Researcher: The target is Speedy protein B-like, from Eutheria: MHEKRQRESTVEPEHHEVFNRLLEDPVIQRFLAWDKKLRVSDKYLLSMVIAYFSRAGLFSWQYQRIHFFLALYLASDMEEDNQAPKQAIFFFLYGKSHFHRPMFHKLRFQFIRSMYWNIRVSREECEEIQAYDPEHWVWGRDRALIA
The starting antibody Fv is: VH: EVQLVESGGGLIQPGGSLRLSCAASGLTFSNSAMSWVRQAPGKGLEWVSVILYGGRTFYADSVKGRFTISRDNSKNTLYLQMNSLRAEDTAVYYCARDDYAFDSWGQGTLVTVSS VL: DIQMTQSPSSLSASVGDRVTITCQASQDKISFLNWYQQKPGKAPKLLIYDIDFLETGVPSRFSGSGSGTDFTFTISSLQPEDIATYYCQQVHGNRSTFGQGTRLEIK

This is the structural model for those sequences.
Amino acid sequence: MHEKRQRESTVEPEHHEVFNRLLEDPVIQRFLAWDKKLRVSDKYLLSMVIAYFSRAGLFSWQYQRIHFFLALYLASDMEEDNQAPKQAIFFFLYGKSHFHRPMFHKLRFQFIRSMYWNIRVSREECEEIQAYDPEHWVWGRDRALIA
Amino acid sequence: EVQLVESGGGLIQPGGSLRLSCAASGLTFSNSAMSWVRQAPGKGLEWVSVILYGGRTFYADSVKGRFTISRDNSKNTLYLQMNSLRAEDTAVYYCARDDYAFDSWGQGTLVTVSS
Amino acid sequence: DIQMTQSPSSLSASVGDRVTITCQASQDKISFLNWYQQKPGKAPKLLIYDIDFLETGVPSRFSGSGSGTDFTFTISSLQPEDIATYYCQQVHGNRSTFGQGTRLEIK
């Protein structure tokens, strides 16, 4: 009869709740404070993290610290042509050690697969995500305000 | 140790059907995506199909509509149902664990499609 | 679909030589690029995943590099046991495409 088109995932309140819970993680708090120039954690990259949480298909309680950094690494990779921003994420997590790179990149593959390779996030979608809670302190992380 | 053992290959006439099996051990099968890859005699590797741990399937264009990949998690077994076989389907068929790459492979089973 | 063009199709080299094999993708898409070794009569073996990561247990003389559409596989010092056919693989959208293979022989 009729074929159903696969609907693109939409961000729901539960994805914002996951993000907010992860913002309470001490390591993620230290990361955000460490990134003073907002090279890897500005409001658009953080919006992309929430978008990825809406697509990855985990139950809310399954999202852990590593998923925040995997999502942010992927967001940075999608938005930047050079390696410096995503390498900064890796440096924060692991310092100069290369020991964890194999595991991290295997997890990155699994994360992309969980989203069925739907990894583009438009500026419009980012702005819709920000509009859910416009008073959220993370939206103050604007690179234009630092210059 | 991951072990994958294919079976069910053989000689079949064009237009015929055959079902391949891949018995898996040494892994959490229900959490693994699995692929079939084939290799015609003297030729290179050709990806055939994948089934994800949630049951979604993808196929190479050359086999879409004729082949069906499936799994039975209770038996740790991957299947490939091959219908409307053609001479160009003649190949060794491998099953592989499909994770960050194809990190484990079976020994292969030969399918020959000939009159 | 993405096409993978692998070159050369065959190659002969001496023990100790540096060997280079290339793969070119027909499109620049976000993807994963892997390299496999297949010895005669055996199943393929994963050597390198995600362009330049060495699989556990694979000797360090094997390496990979590249970006965009151009990828390179290198054996820094060829050994007798490296006689095999080598394949690149691109993964995008849960679909895979292999290069046609490079047969490597020792002089």
């Amino acid at each position: 009869m009729h074929e159903k088109r696969q609907r693109e995932s939409t961000v729901e309140p539960e994805h914002h709740e996951v993000f907010n819970r992860l913002l309470e993680d001490p390591v993620i708090q230290r990361f955000l404070a460490w990134d003073k120039k907002l090279r890897v954690s500005d409001k658009y990259l953080l919006s992309m993290v929430i978008a990825y949480f809406s697509r990855a298909g985990l139950f809310s309680w399954q999202y852990q610290r590593i998923h925040f950094f995997l999502a942010l690494y992927l967001a940075s990779d999608m938005e930047e042509d050079n390696q410096a921003p995503k390498q900064a994420i890796f440096f924060f997590l692991y310092g100069k050690s290369h020991f964890h790179r194999p595991m991290f990149h295997k997890l990155r593959f699994q994360f992309i697969r969980s989203m069925y390779w739907n990894i583009r996030v438009s500026r419009e979608e980012c702005e819709e995500i920000q509009a859910y809670d416009p008073e959220h302190w993370v939206w103050g992380r604007d690179r234009a305000l630092i210059a | 140790e991951v072990q994958l053992v294919e079976s069910g290959g053989g000689l079949i006439q064009p237009g015929g059907s055959l079902r391949l099996s891949c018995a898996a051990s040494g892994l959490t099968f229900s959490n693994s995506a699995m692929s079939w890859v084939r290799q015609a005699p003297g030729k290179g590797l050709e990806w055939v199909s994948v089934i994800l741990y949630g049951g979604r399937t993808f196929y190479a264009d050359s086999v879409k509509g004729r082949f069906t990949i499936s799994r039975d998690n209770s038996k740790n077994t991957l299947y490939l149902q091959m219908n409307s076989l053609r001479a160009e389907d003649t190949a060794v068929y491998y099953c592989a664990r499909d994770d960050y790459a194809f990190d484990s492979w079976g020994q292969g089973t030969l399918v020959t499609v000939s009159s | 679909d993405i096409q993978m063009t692998q070159s050369p199709s065959s190659l002969s080299a001496s023990v100790g030589d540096r060997v280079t094999i290339t793969c070119q993708a027909s499109q620049d898409k976000i993807s994963f690029l892997n390299w496999y070794q297949q010895k005669p009569g055996k199943a393929p073996k994963l050597l390198i995943y995600d362009i330049d990561f060495l699989e556990t247990g694979v000797p360090s003389r094997f390496s990979g590099s590249g970006s965009g559409t151009d990828f390179t596989f290198t054996i820094s010092s060829l050994q007798p046991e490296d006689i095999a056919t080598y394949y690149c693989q691109q993964v995008h959208g849960n679909r895979s495409t292999f290069g046609q293979g490079t047969r490597l022989e020792i002089k």

Modeller: All the structures and outcomes here are computed predictions, not laboratory measurements.

Researcher: What do L:V91I and L:G93D do in CDR-L3? I number each chain sequentially, with H: for heavy, L: for light and no prefix for the target.

Modeller: The pair is predicted to be advantageous and gives us the working design. L:I91 keeps valine's contact with F109 and also reaches W117, as does L:N94 now. L:D93 only grazes Y116 and W117. Fuller coverage of this aromatic patch may explain the gain, though neither substitution is isolated.

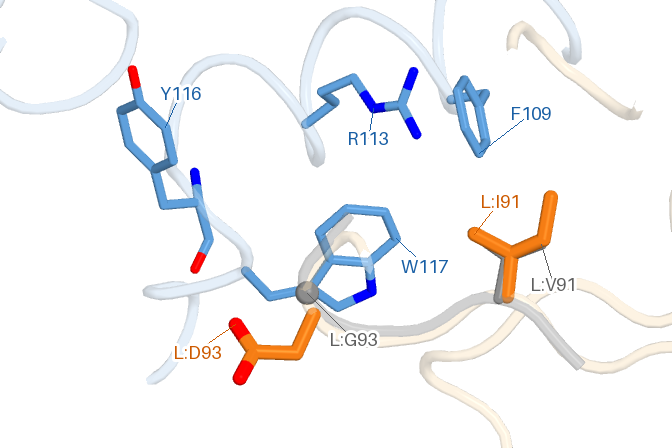
L:V91I and L:G93D near F109, Y116 and W117, with old side chains gray, new ones orange and target residues blue. Here and below, any dashes link polar atoms that lie close in one sampled model; some don't hold up in repeat predictions, and the text doesn't count them.

Researcher: What about H:Y100M in CDR-H3, with L:D93M?

Modeller: That design is expected to be a weaker binder. H:M100 lies against K106 and F109, as the tyrosine did, and adds H105, while L:M93 settles onto W117. The contacts don't explain the decline, though flexible methionines may cost more to hold in place.

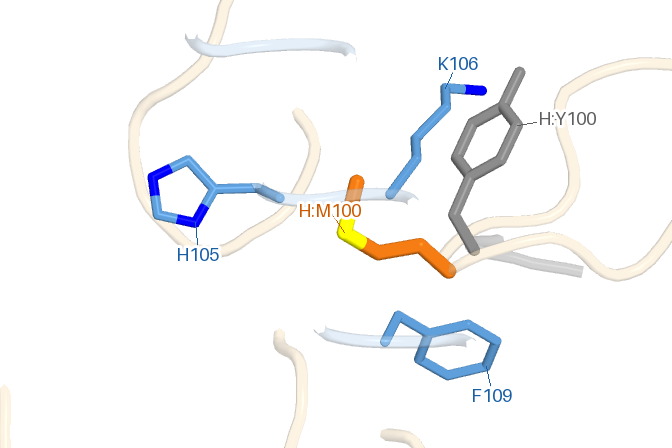
H:Y100M beside H105, K106 and F109.

Researcher: How does L:F32L in CDR-L1 fare with the framework substitution L:Y49F?

Modeller: Together they are predicted to be severely damaging, leaving no reliable binding arrangement. In the working design, L:F32 nestles among R108, F109, I112 and W117, and L:Y49 rests on K106. Leucine may fill that hollow poorly, but the missing tyrosine hydroxyl could also matter.

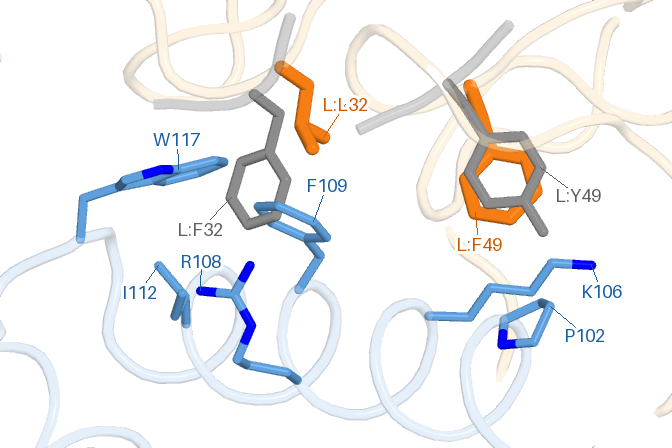
L:F32L and L:Y49F with K106, R108, F109, I112 and W117.

Researcher: And H:Y100P with L:F53H in CDR-L2?

Modeller: This is expected to be a much weaker binder, and its placement is uncertain. The original rings cover a target helix, H:Y100 at K106 and F109, and L:F53 at R101, P102 and H105. Proline could distort CDR-H3, while histidine offers a smaller, more polar surface.

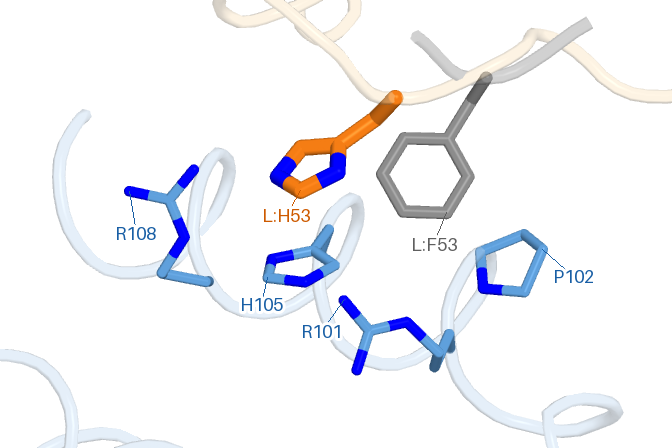
L:F53H near R101, P102 and H105.

Researcher: What happens with H:Y53H in CDR-H2 and H:D98G in CDR-H3?

Modeller: The combination is predicted to be highly damaging, with no trustworthy complex. H:Y53 has no consistent target contact, whereas H:D98 holds R113 through a salt bridge and a backbone hydrogen bond. Glycine removes the charge and loosens the loop, making it the likelier cause.

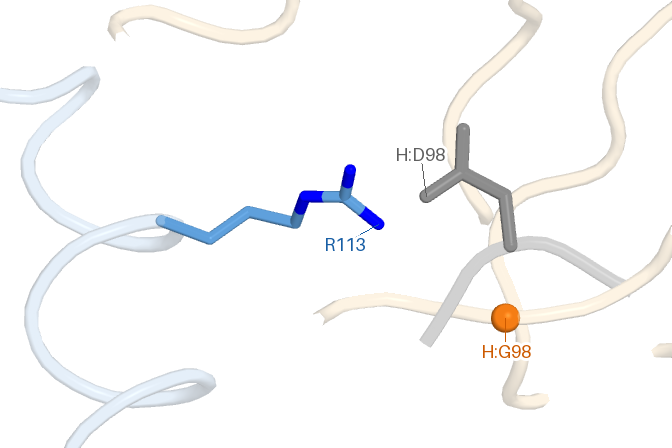
H:D98G beside R113, with the variant overlaid on the earlier pose.

Researcher: What does L:H92R do alone in CDR-L3?

Modeller: It is expected to make a stronger binder and is carried forward. Arginine, like histidine, only brushes W117. The new contacts are in CDR-L1: L:K29 meets D77 and hydrogen-bonds through its backbone to R108, and L:I30 leans on W117. The benefit may therefore come indirectly, from how that neighbouring loop sits.

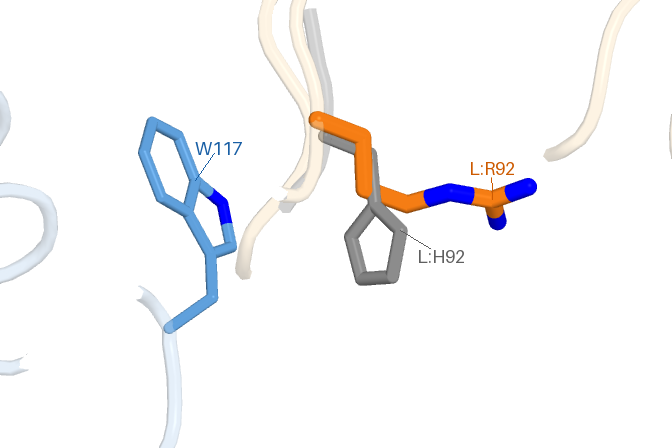
L:H92R near W117.

Researcher: Next door, what about L:I91W?

Modeller: A weaker binder is expected. Tryptophan touches F109 and W117, just as isoleucine does. L:S31 gains a hydrogen bond to W117 and L:N94 one to the Y116 backbone, but L:K29 lets go of D77 and R108, and L:I30 loses its backbone bond to W117. The bulky ring seems to disturb CDR-L1.

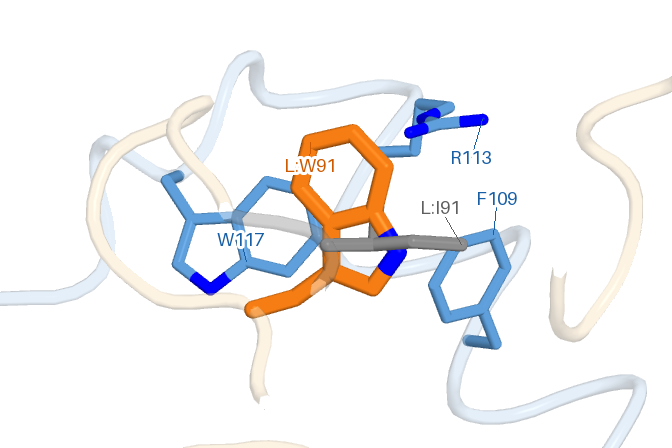
L:I91W with F109, R113 and W117.

Researcher: Further along CDR-L3, how does L:N94G fare?

Modeller: It is predicted to be very damaging, and the Fv can no longer be placed with confidence. The asparagine hydrogen-bonds to R113 and lies against W117. Glycine has no side chain for either job and may make the loop too mobile.

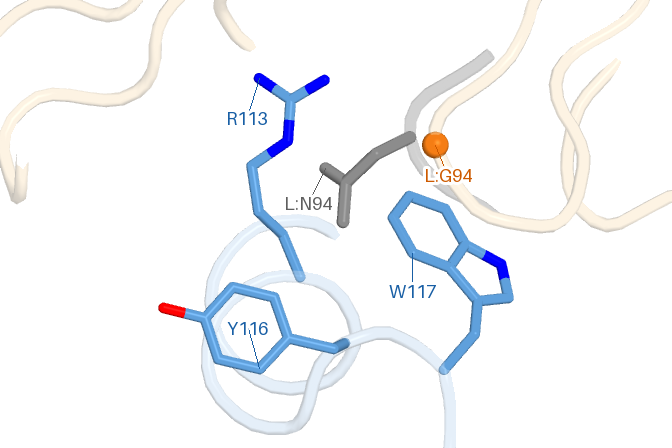
L:N94G near R113, Y116 and W117, with the variant overlaid on the earlier pose.

Researcher: And L:N94H together with L:F53V?

Modeller: That design is expected to be a far weaker binder. L:H94 touches R113, Y116 and W117 without asparagine's hydrogen bond. L:V53 keeps P102 but cannot reach R101 or H105, and L:K29 loses its bond to R108. L:D50 picks up H105 and L:D52 forms a salt bridge with R101, apparently without compensating.

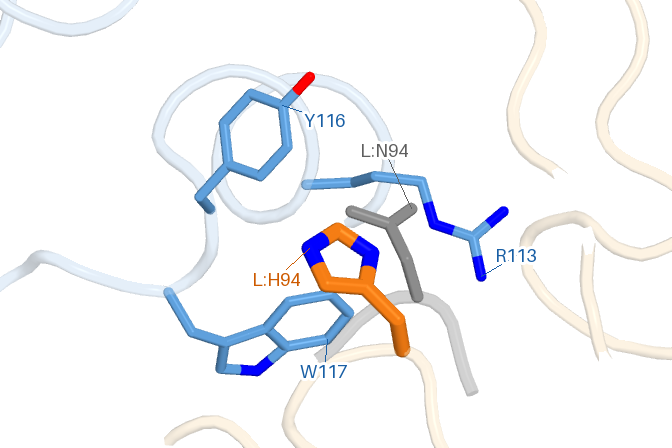
L:N94H with R113, Y116 and W117.

Researcher: What if L:F32L is paired with L:Y49E?

Modeller: This pairing is predicted to be severely damaging, with no dependable pose. Glutamate might seem suited to K106, but it replaces the ring resting there. Both designs with L:F32L fare badly, which points to the lost phenylalanine, although both also alter L:Y49.

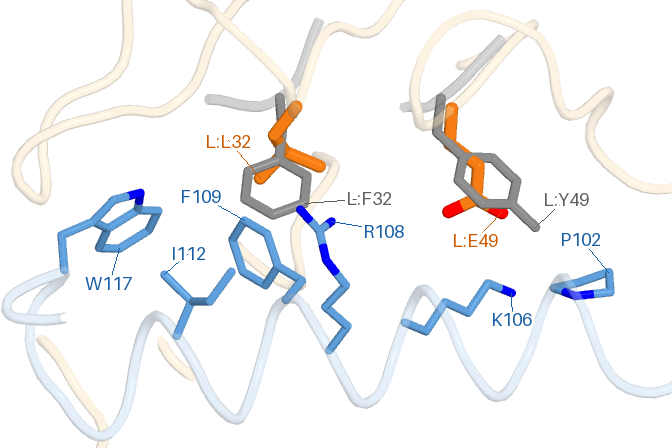
L:F32L and L:Y49E near K106, R108, F109 and W117, with the variant overlaid on the earlier pose.

Researcher: In CDR-H2, what do H:L52M and H:G54R do?

Modeller: They are predicted to be advantageous, and both join the working design. Methionine keeps leucine's contacts with R113 and Y116. Where glycine made no lasting contact, H:R54 reaches the backbone of A56 and G57, whose carbonyls suit arginine's hydrogen-bond donors. L:N94 switches its bond from R113 to the Y116 backbone, and L:K29 trades packing on D77 and its R108 bond for a bond to the M78 backbone. Either substitution could contribute.

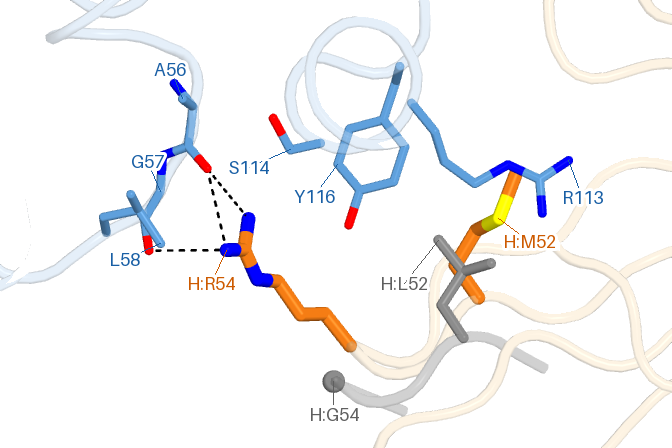
H:G54R and H:L52M with A56, G57, R113 and Y116.

Researcher: What about H:D98Y by itself?

Modeller: A much weaker binder is expected, with no credible placement on the target. Tyrosine cannot reproduce the salt bridge to R113. Since both a tiny and a large neutral replacement fare badly here, the aspartate's charge probably matters.

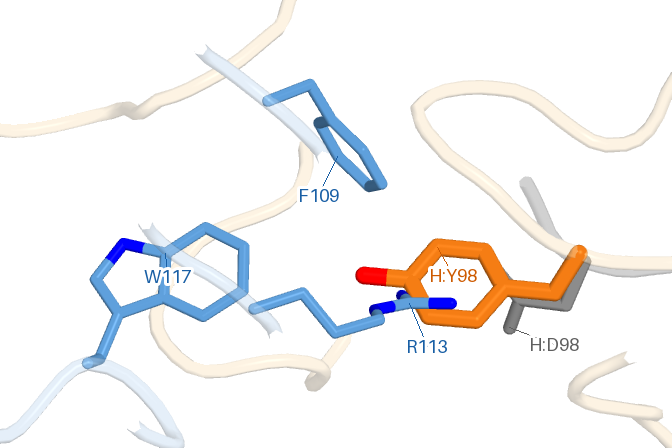
H:D98Y near F109, R113 and W117, with the variant overlaid on the earlier pose.

Researcher: How do H:Y53S and H:R56G fare in CDR-H2?

Modeller: They are predicted to be tolerated, with no clear gain, so the working design stands. H:S53 stays clear of the target, like the tyrosine. H:G56 merely skims K4 and Y116, where arginine lay against Y116. H:R54 loses its backbone bonds, while L:K29 gains packing on M78 and L:N94 on W117, perhaps offsetting that.

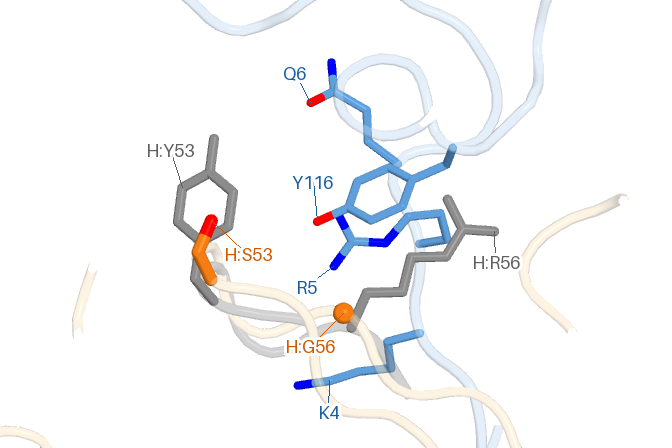
H:R56G and H:Y53S near K4, Q6 and Y116.

Researcher: And L:Y49W with L:N94R?

Modeller: That pair is predicted to be strongly damaging. L:W49 still rests on K106, but the Fv shifts. L:R94 abandons Y116 for a salt bridge with D77, close to the like charge of K86. H:M52 loses Y116, and H:R54 its bonds to A56 and G57. One new salt bridge seems a poor exchange for that fit.

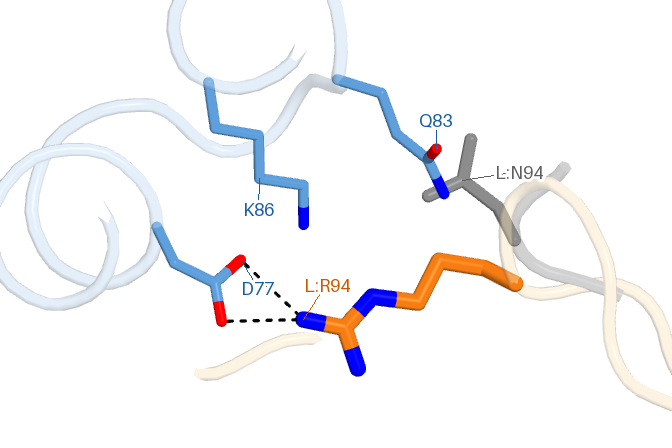
L:N94R near D77, Q83 and K86, with the old binder overlaid on the new pose.

Researcher: What comes of H:D99Y in CDR-H3 and L:I30L in CDR-L1?

Modeller: These are predicted to be tolerated, leaving things about level, and are not kept. H:Y99 packs against Q110 in place of a hydrogen bond. L:L30 retains M78, W117 and I119 but loses L74, D77 and I112. L:F32 and L:D50 release R108, while L:K29 regains it and H:R54 meets Y116, so the changes may cancel.

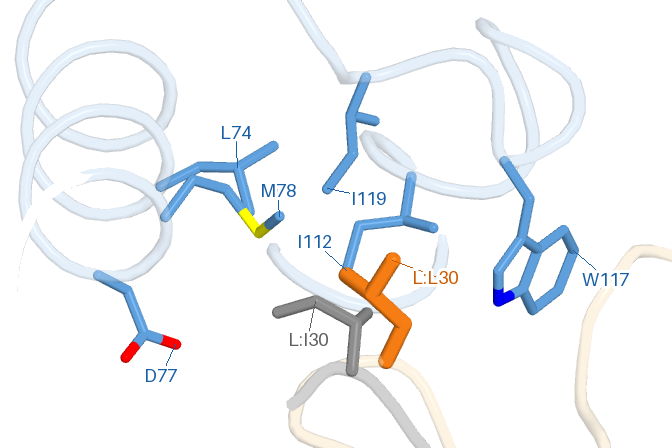
L:I30L among L74, D77, M78, I112, W117 and I119.

Researcher: What about the reversion H:M52L with H:R56G?

Modeller: The result is expected to be a weaker binder. Leucine still contacts R113 and Y116, but H:G56 hardly reaches Y116. Hydrogen bonds from H:R54 to A56, H:D99 to Q110 and L:K29 to M78 disappear, although L:N94 regains R113. H:R56G was tolerated alongside H:M52 and H:Y53S, which hints that methionine helps.

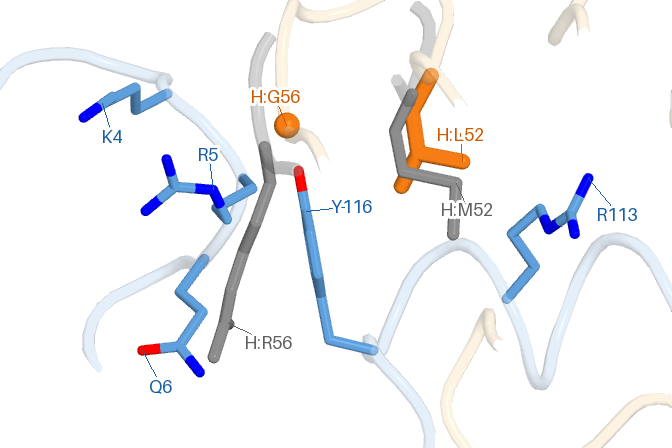
H:M52L and H:R56G near K4, R113 and Y116.

Researcher: Which design is best overall?

Modeller: The one carrying H:L52M, H:G54R, L:V91I, L:H92R and L:G93D. It is expected to be a much stronger binder than the start, with a confidently modelled interface.
Its sequence is: VH: EVQLVESGGGLIQPGGSLRLSCAASGLTFSNSAMSWVRQAPGKGLEWVSVIMYRGRTFYADSVKGRFTISRDNSKNTLYLQMNSLRAEDTAVYYCARDDYAFDSWGQGTLVTVSS VL: DIQMTQSPSSLSASVGDRVTITCQASQDKISFLNWYQQKPGKAPKLLIYDIDFLETGVPSRFSGSGSGTDFTFTISSLQPEDIATYYCQQIRDNRSTFGQGTRLEIK

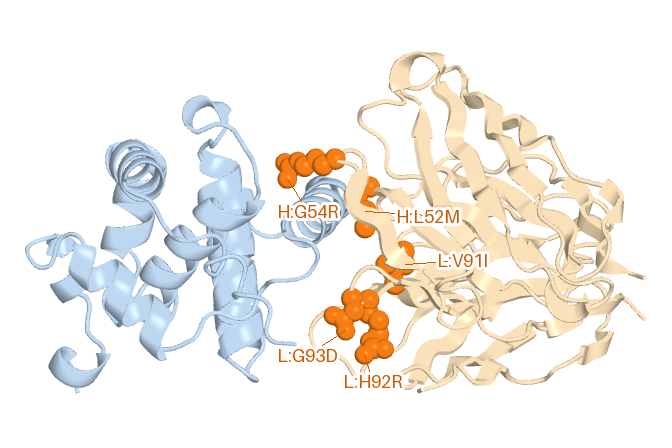
The final complex, with the target pale blue, the binder pale orange and side chains that differ from the start as orange spheres.

Researcher: So what does this target want from a binder?

Modeller: The predictions favor nonpolar cover around F109, I112 and W117, from an aromatic L:F32, a moderately sized L:I91 and a branched side chain at L:30. They favor an acid at H:98 facing R113, and asparagine at L:94 beside Y116. Rings at L:49, L:53 and H:100 suit the stretch from R101 to K106, though that evidence comes from paired substitutions. H:M52 with H:R54 extends the interface toward A56 and G57, and L:R92 appears to help indirectly as L:K29 engages the acidic region around D77. H:53, H:56 and H:99 look more forgiving.

The predictions argue against removing the charge at H:98, putting tryptophan at L:91 or replacing L:N94, and probably against shrinking L:F32 or L:F53. Extra contacts alone are not enough, particularly when neighbouring loops lose theirs.